Nanobody design against an M15 family peptidase from Pseudomonadota

Target sequence: MTWRQIVDRSEGHIARLAPGFKERVAKWYQELTAKRIPVLIYCSVRTPKEQDELYAQGRSKKGMKVTNAKGTPVAQSFHCYGRAVDAVPCANTAVGGYTPSWDDEKTYQLMRNCAEKYDLRWLSFETPHFEDATFKDWRALAGVATSAPQAEKPTTAARKVGIRKP

Starting nanobody, numbered sequentially along the chain: EVQLVESGGGLVQPGGSLRLSCAASGRKISNFNIGWFRQAPGKGRELVASIMRGGSDTYYPDSVEGRFTISRDNAKRMVYLQMNSLRAEDTAVYYCAAFRRNVDGEFEYYWGQGTQVTVSS

The two are predicted to dock like this:
Amino acid sequence: MTWRQIVDRSEGHIARLAPGFKERVAKWYQELTAKRIPVLIYCSVRTPKEQDELYAQGRSKKGMKVTNAKGTPVAQSFHCYGRAVDAVPCANTAVGGYTPSWDDEKTYQLMRNCAEKYDLRWLSFETPHFEDATFKDWRALAGVATSAPQAEKPTTAARKVGIRKP
Amino acid sequence: EVQLVESGGGLVQPGGSLRLSCAASGRKISNFNIGWFRQAPGKGRELVASIMRGGSDTYYPDSVEGRFTISRDNAKRMVYLQMNSLRAEDTAVYYCAAFRRNVDGEFEYYWGQGTQVTVSS
Repeated sequence: MTWRQIVDRSEGHIARLAPGFKERVAKWYQELTAKRIPVLIYCSVRTPKEQDELYAQGRSKKGMKVTNAKGTPVAQSFHCYGRAVDAVPCANTAVGGYTPSWDDEKTYQLMRNCAEKYDLRWLSFETPHFEDATFKDWRALAGVATSAPQAEKPTTAARKVGIRKP
Repeated sequence: EVQLVESGGGLVQPGGSLRLSCAASGRKISNFNIGWFRQAPGKGRELVASIMRGGSDTYYPDSVEGRFTISRDNAKRMVYLQMNSLRAEDTAVYYCAAFRRNVDGEFEYYWGQGTQVTVSS
């Protein structure tokens, strides 16, 4: 992937996030770009139905378990409220372009250090995961929501979040 | 890449116990779900234990539940399978596998070369 493609995909995910959180993630992402750290946000909003499909794996569906969080009747994942992202730093390849660098612990720590001032929280057992630190847990999110948030589609117009092109 | 090497296989009598180890190198395994699979001659691979990347959630099929226990030590890059009350039908090549969803939502699997377990008198 080119750095432009990484940014475009990441901005598409940021655009889907819940208000307030969206702006903090955008500022966090802008800071990482300014530090010349290519980061791919590859997951953001998940519907309660999608969450239940993941939950069913290794239970009612074949495969290995991948989550303990249900989507219904009350969503138990920050992703279902538009208040989490999964992100991976990317490394330049010998032939040009970028590829996910899953084991880059030093860069993940930089991403985490930058995240704290924007009220983003990470989980030590789920390295790519960043979530809204203004909520203690999913129960706090469920307490303020009347329904799971719907994914907001990215606009066709380019959204400037202050991300610099490499 | 994750590279996995299994060890601890061997010959054991029915009712005996065996502990398999899986050493990971290359990539850090803390971001991976880990599973043990087995393959008897002429059969497909079957999952016998899995553990989520968080380290506490496990799964076992009915055929081994109560007899097999998976564990992981992310700091040592090790995964273990404790096998108790072994039976002849547990005879197989045992594989360690690491897996996660990639950036496109597809599962990626990395396999070890396997270790032979033989349960015989």

Nothing was measured in the laboratory: all structures were computed, and each effect was judged from the predicted interface.

1. The first variant changed I to M at position 34, in the binder's CDR1. The starting design had no reliable pose, so no contacts could be assigned to I34. Predicted affinity rose, and the variant became the incumbent, the design carried forward. M34 only grazed the target's M64. So light a contact hardly explained the gain, and the flexible methionine may instead have helped the neighboring loops settle.

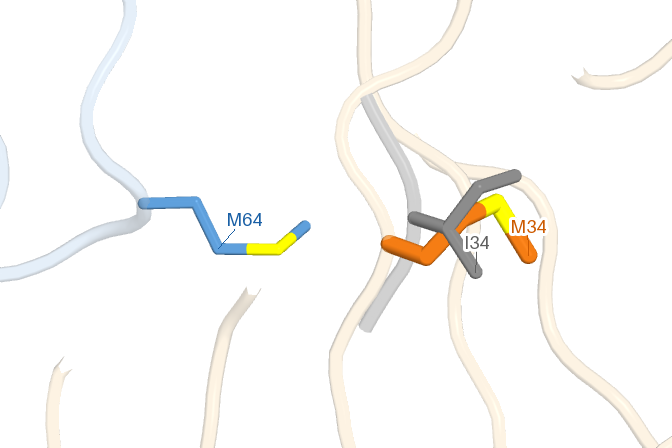
I to M at position 34, with the old side chain in gray, the new one in orange and the target's M64 in blue. The close-ups each come from a single predicted structure, whose polar contacts are dashed; only those that persist from model to model count as bonds in the text.

2. In CDR3, N was changed to Y at position 102, where the asparagine had brushed the target's Y42. The modelled interface deteriorated sharply, and the incumbent stayed. The variant had no dependable pose from which to read contacts. A large aromatic ring may have been incompatible with the shape this loop needed.

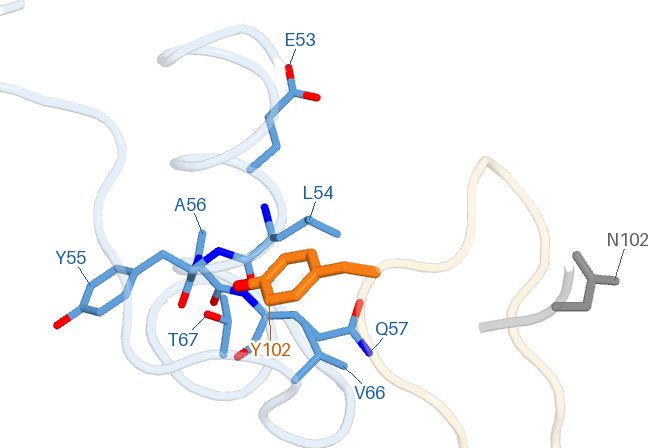
N to Y at position 102, laid onto the earlier design's pose, with target residues E53 to Q57, V66 and T67.

3. Two changes came together: N to H at position 31 in CDR1 and F to L at position 99 in CDR3. N31 had only skimmed the target's T127, while F99 had rested against its M64 and V66. Predicted affinity increased greatly, making this the new incumbent. H31 hydrogen-bonded to the backbone of target W102 and packed against W102, T127 and P128, while L99 kept only M64. Elsewhere, the binder's R53 reached target E126, F107 met V66, and Y109 bonded to the backbone of M64, although K28 lost a salt bridge to target E105. Histidine's flat, polar ring plausibly suited its site, and the smaller leucine may have let CDR3 reseat, but neither change was tested alone.

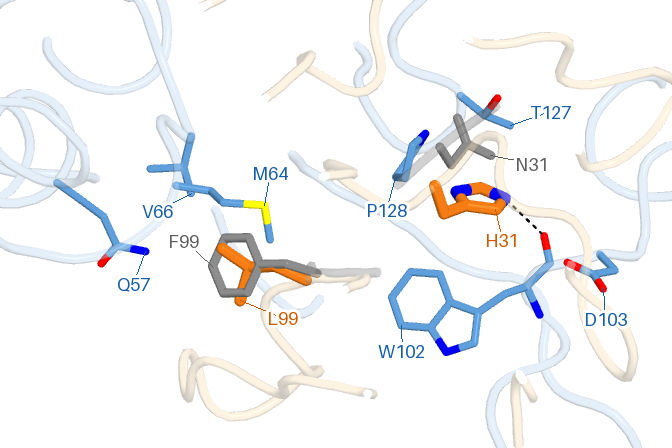
N to H at position 31 and F to L at position 99, with target residues including M64, V66, W102, T127 and P128.

4. This variant changed T to P at position 58 in CDR2 and R to L at position 101 in CDR3. T58 had lightly touched the target's K65, and R101 had lain against its L54, close to the like charge of its R46. The pair was predicted to be neutral and was not kept. P58 made no lasting contact, L101 still met L54, and the binder's L99 picked up target V66. Any repulsion from R46 may have been mild, or the proline may have cancelled the benefit of removing it.

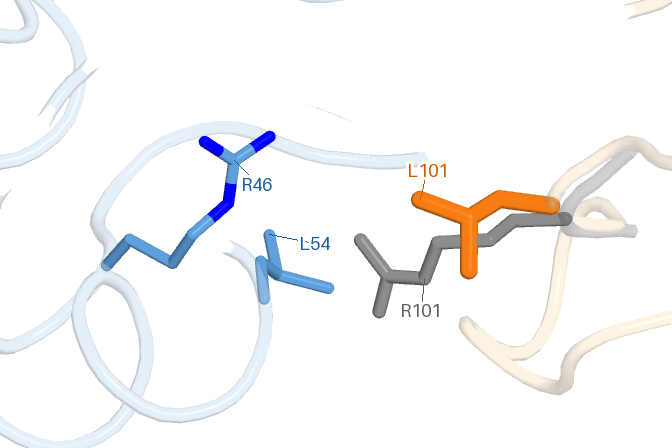
R to L at position 101, beside the target's R46 and L54.

5. Both ends of CDR3 were changed, with A to Y at position 97 and Y to W at position 109. A97 had just reached the target's M64, while Y109 had packed against that residue and hydrogen-bonded to its backbone. Computed binding went down steeply, so the incumbent stood. No reliable pose remained. Two larger side chains may have crowded M64, and tryptophan lacked the tyrosine hydroxyl that probably made the bond, but their shares of the loss could not be separated.

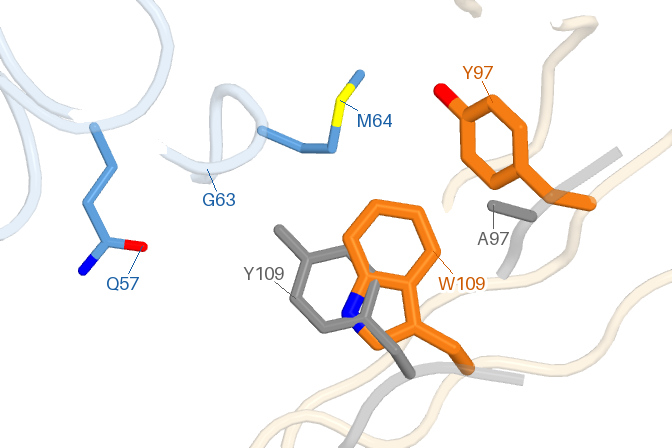
A to Y at position 97 and Y to W at position 109, with the target's Q57, G63 and M64.

6. The binder's N102, in faint contact with target Y42, was revisited with N to L at position 102. Predicted affinity fell, and the change was dropped. L102 had no steady partner. The binder's K28 regained its salt bridge to target E105, but nearby D104 lost one to target R9. As with tyrosine, a more hydrophobic residue here may have disturbed the loop, this time displacing a useful neighbor.

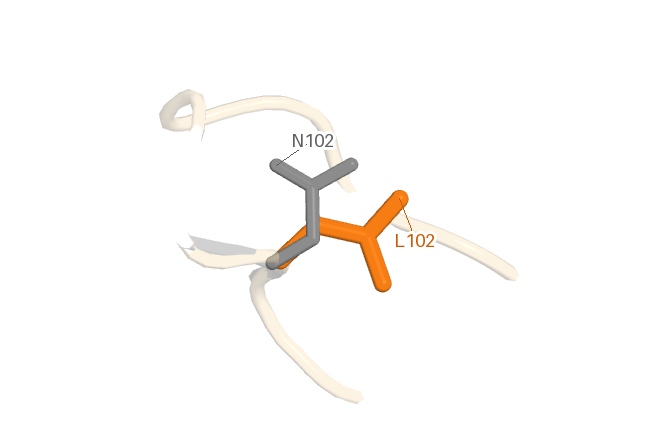
N to L at position 102, with no target residue close enough to be drawn.

7. The next change was L to N at position 99, where leucine had leaned on the target's M64. Computed binding held level, and leucine was retained. N99 also packed against M64, and the binder's N33 gained a contact with target V66. Since a polar side chain of similar size served about as well, fit may have mattered more here than hydrophobicity.

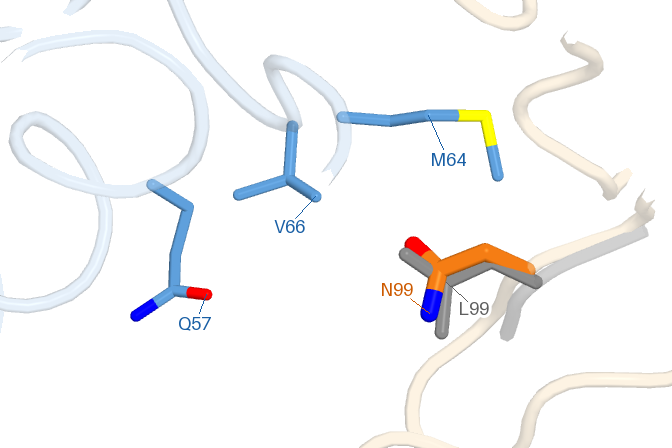
L to N at position 99, with the target's Q57, M64 and V66.

8. Two CDR3 changes were combined, L to F at position 99 and F to Y at position 107. L99 had contacted the target's M64, and F107 its Q57 and V66. The combination was predicted to be strongly deleterious and was discarded. The model could no longer place the binder with confidence. F99 had been compatible with a pose earlier, which cast some suspicion on the added hydroxyl at 107, though the two larger residues may simply have competed for room near V66.

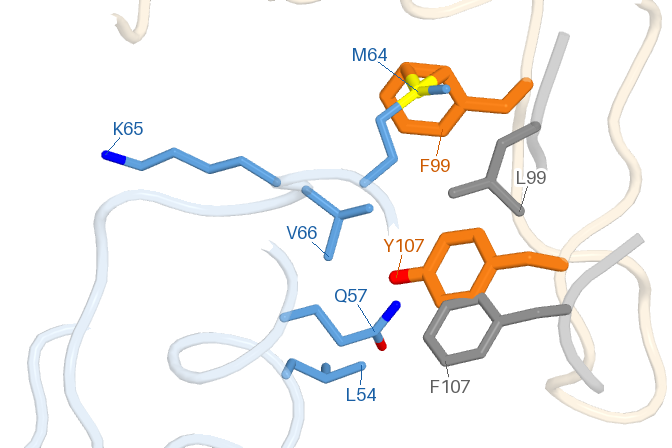
L to F at position 99 and F to Y at position 107, with the target's L54, Q57, M64, K65 and V66.

9. This variant changed R to K at position 27 in CDR1 and L to Y at position 99. R27 had packed against the target's W102 and formed a salt bridge with its D103, while L99 had touched M64. Predicted affinity decreased greatly, leaving the incumbent in place. K27 merely lay against D103, whereas Y99 contacted M64 and V66 and bonded to the backbone of K65. The binder also gained contacts from K28 to target E105, H31 to T127 and L47 to M64. Its K28 stopped packing on target D103, R53 left E126, and R101 moved away from R46. These scattered shifts suggested a less favorable seating, caused by the bulky tyrosine, the lost arginine or both.

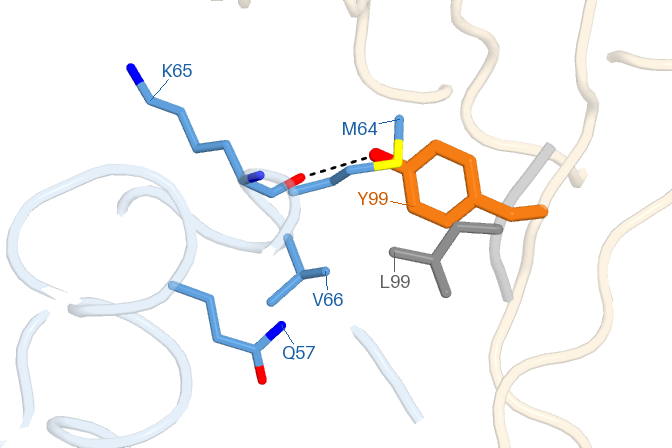
L to Y at position 99, with the target's Q57, M64, K65 and V66.

10. In CDR2, M was changed to R at position 52. The methionine had stretched along the target's K65, V66 and T67. The change was predicted to be neutral and was not adopted. R52 replaced that packing with a hydrogen bond to the backbone of V66, apparently an even trade against a loop that offered both nonpolar surface and backbone groups.

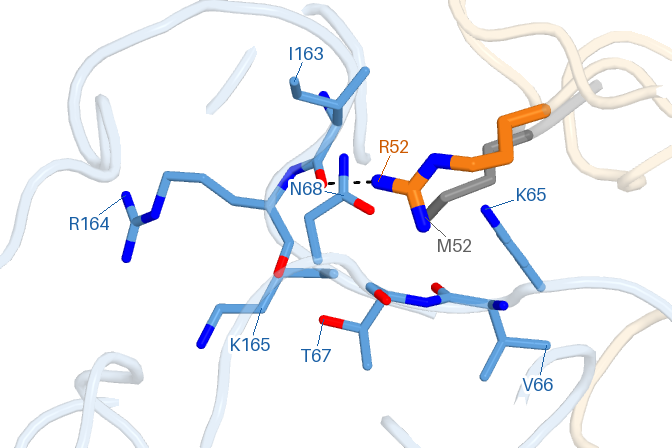
M to R at position 52, with target residues K65 to N68 and I163 to K165.

11. The change here was V to I at position 103 in CDR3. Valine had nestled against the target's L40, Y42 and W102, with a backbone hydrogen bond to its R9. Predicted affinity was essentially unchanged, so valine stayed. I103 preserved those contacts and added target P100, while the binder's L99 reached V66. The hydrophobic patch seemed to have room for an extra carbon without rewarding it.

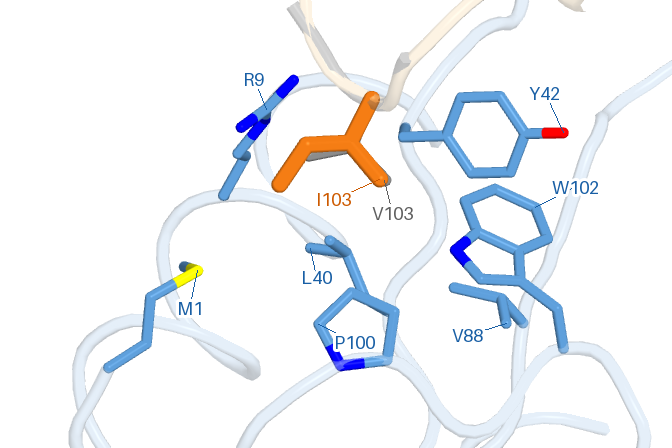
V to I at position 103, with target residues including R9, L40, Y42, P100 and W102.

12. Also in CDR3, R was changed to F at position 100, where arginine had lain against the target's W102. The modelled interface improved, and this variant took over as the incumbent. F100 packed against the same tryptophan, and the gain came even though the binder's R27 lost its salt bridge to target D103. A rigid aromatic ring probably matched the indole better than a flexible, charged chain did.

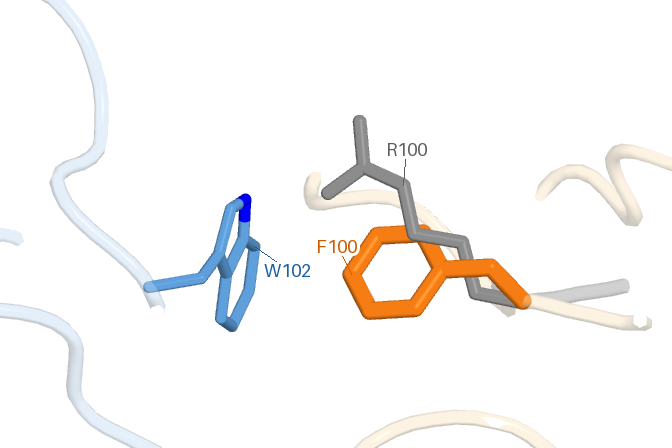
R to F at position 100, beside the target's W102.

13. This variant changed H to I at position 31 and L to A at position 99. H31 had bonded to the backbone of target W102 and packed against W102 and T127, while L99 had rested on M64. Computed binding went down, and neither change was kept. I31 retained only the packing on W102, and A99 scarcely reached M64. The binder's R27 recovered its bridge to target D103 and F107 gained L54, but these did not compensate. The missing hydrogen bond and the thinner packing were both plausible causes.

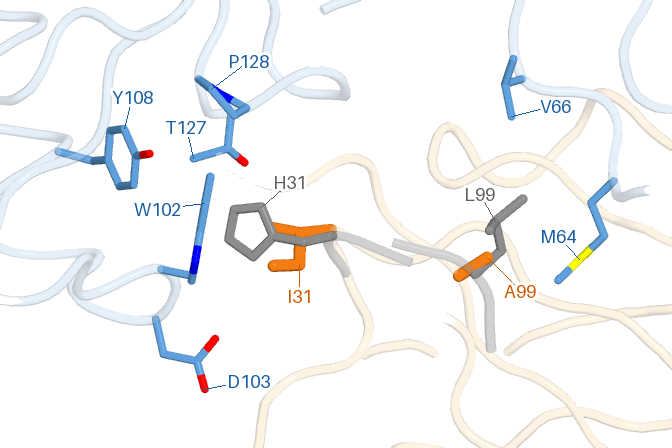
H to I at position 31 and L to A at position 99, with target residues including M64, V66, W102, T127 and P128.

14. In CDR1, F was changed to Y at position 32, a site with no persistent target contact. Predicted affinity decreased, so the incumbent remained. Y32 had no steady partner either, and the only new contact was between the binder's F107 and target L54. The contacts did not explain the loss, though the hydroxyl may have upset packing within the nanobody.

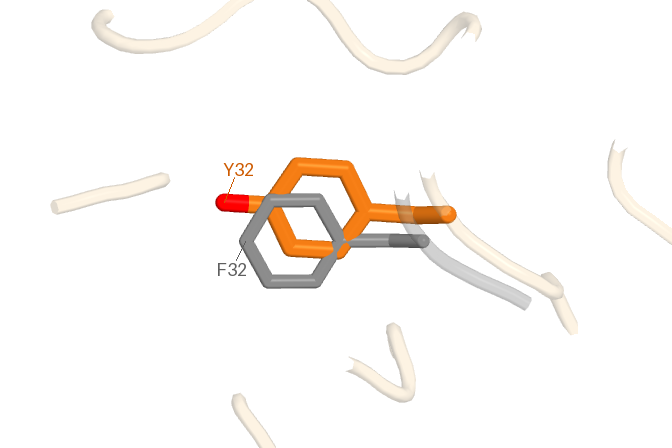
F to Y at position 32, with no target residue near enough to be shown.

15. CDR2 received two changes, G to Q at position 54 and T to S at position 58. G54 had grazed the target's F125, and T58 had no stable contact in this incumbent. The modelled interface was about as good as before, and the pair was set aside. Q54 packed against F125, while S58 stayed free. The added contact was perhaps too peripheral to count for much.

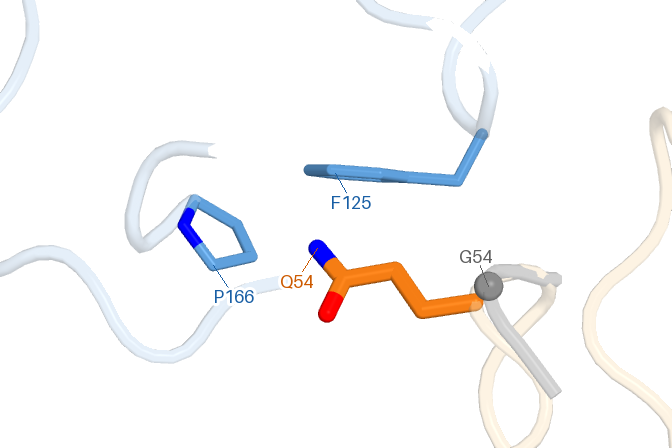
G to Q at position 54, with the target's F125 and P166.

16. In CDR1, I was changed to L at position 29, where isoleucine had made no regular contact with the target. Computed binding stayed about the same, and the incumbent was kept. L29 likewise had no steady partner, and the two similar side chains probably supported the loop equally well.

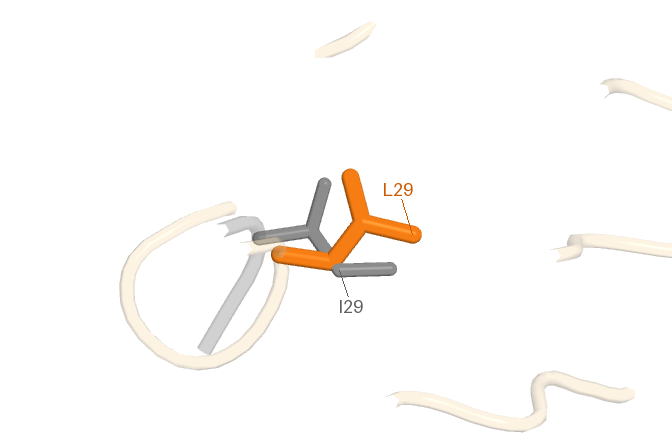
I to L at position 29, with no target residue in drawing range.

17. The binder's N102, still just touching target Y42, was changed again, with N to D at position 102. Predicted affinity neither rose nor fell appreciably, so asparagine remained. D102 kept the same light contact. Set beside the losses with tyrosine and leucine, this suggested that the loop preferred a small polar residue here, charged or not.

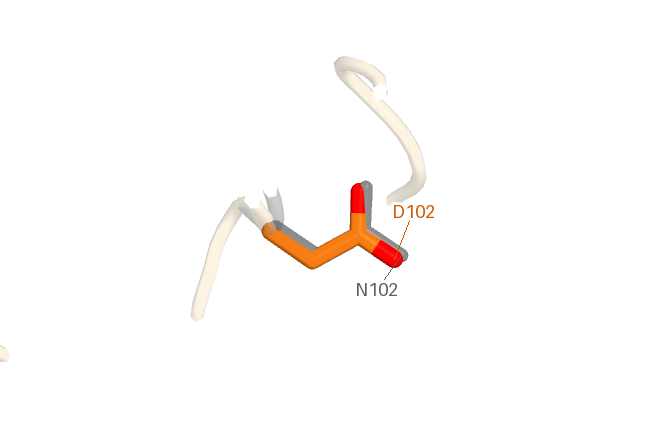
N to D at position 102, with no target residue close enough to appear.

18. In CDR2, S was changed to I at position 56, where serine had no consistent target contact. The change was predicted to be neutral and was not carried forward. I56 found no partner either, presumably because the position faced away from the binding surface.

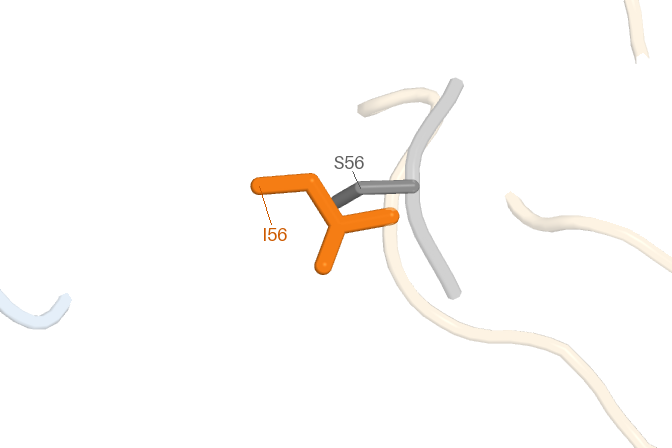
S to I at position 56, with no target residue near enough to be drawn.

The best design overall was variant 12, which carried I to M at position 34, N to H at position 31, F to L at position 99 and R to F at position 100. Its interface was confidently modelled, and its predicted affinity was far above that of the start.

Final sequence: EVQLVESGGGLVQPGGSLRLSCAASGRKISHFNMGWFRQAPGKGRELVASIMRGGSDTYYPDSVEGRFTISRDNAKRMVYLQMNSLRAEDTAVYYCAALFRNVDGEFEYYWGQGTQVTVSS

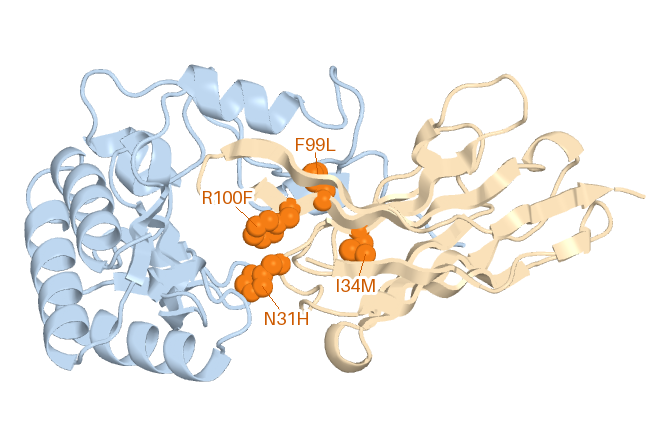
The final complex, with the target in pale blue, the binder in pale orange and side chains that differ from the start as orange spheres.

The predictions favored a binder that gripped two regions of this target. Around the target's W102, they favored an aromatic ring at binder position 100, histidine at 31 to pack and bond to the backbone, and valine or isoleucine at 103 against target L40 and Y42. The binder's R27 and K28 flanked this region, and its D104 paired with target R9.

Along the target loop from M64 to N68, the favored design had methionine at binder position 34, a medium-sized residue at 99 (leucine or asparagine), methionine or arginine at 52, and F107 and Y109 left intact. The binder's F37, S50, D57 and Y59 also met this loop, and R53 formed a salt bridge with target E126, but none of these was varied.

The predictions argued against tyrosine or leucine at binder position 102, where a small polar residue sufficed, and against tyrosine at 32. They also disfavored every variant that added bulk at 97, 99, 107 or 109, and the one that paired isoleucine at 31 with alanine at 99, although these verdicts all came from combined changes. Extra contacts alone did not ensure higher predicted affinity, and the changes tried at 29, 54, 56 and 58 offered no computed gain.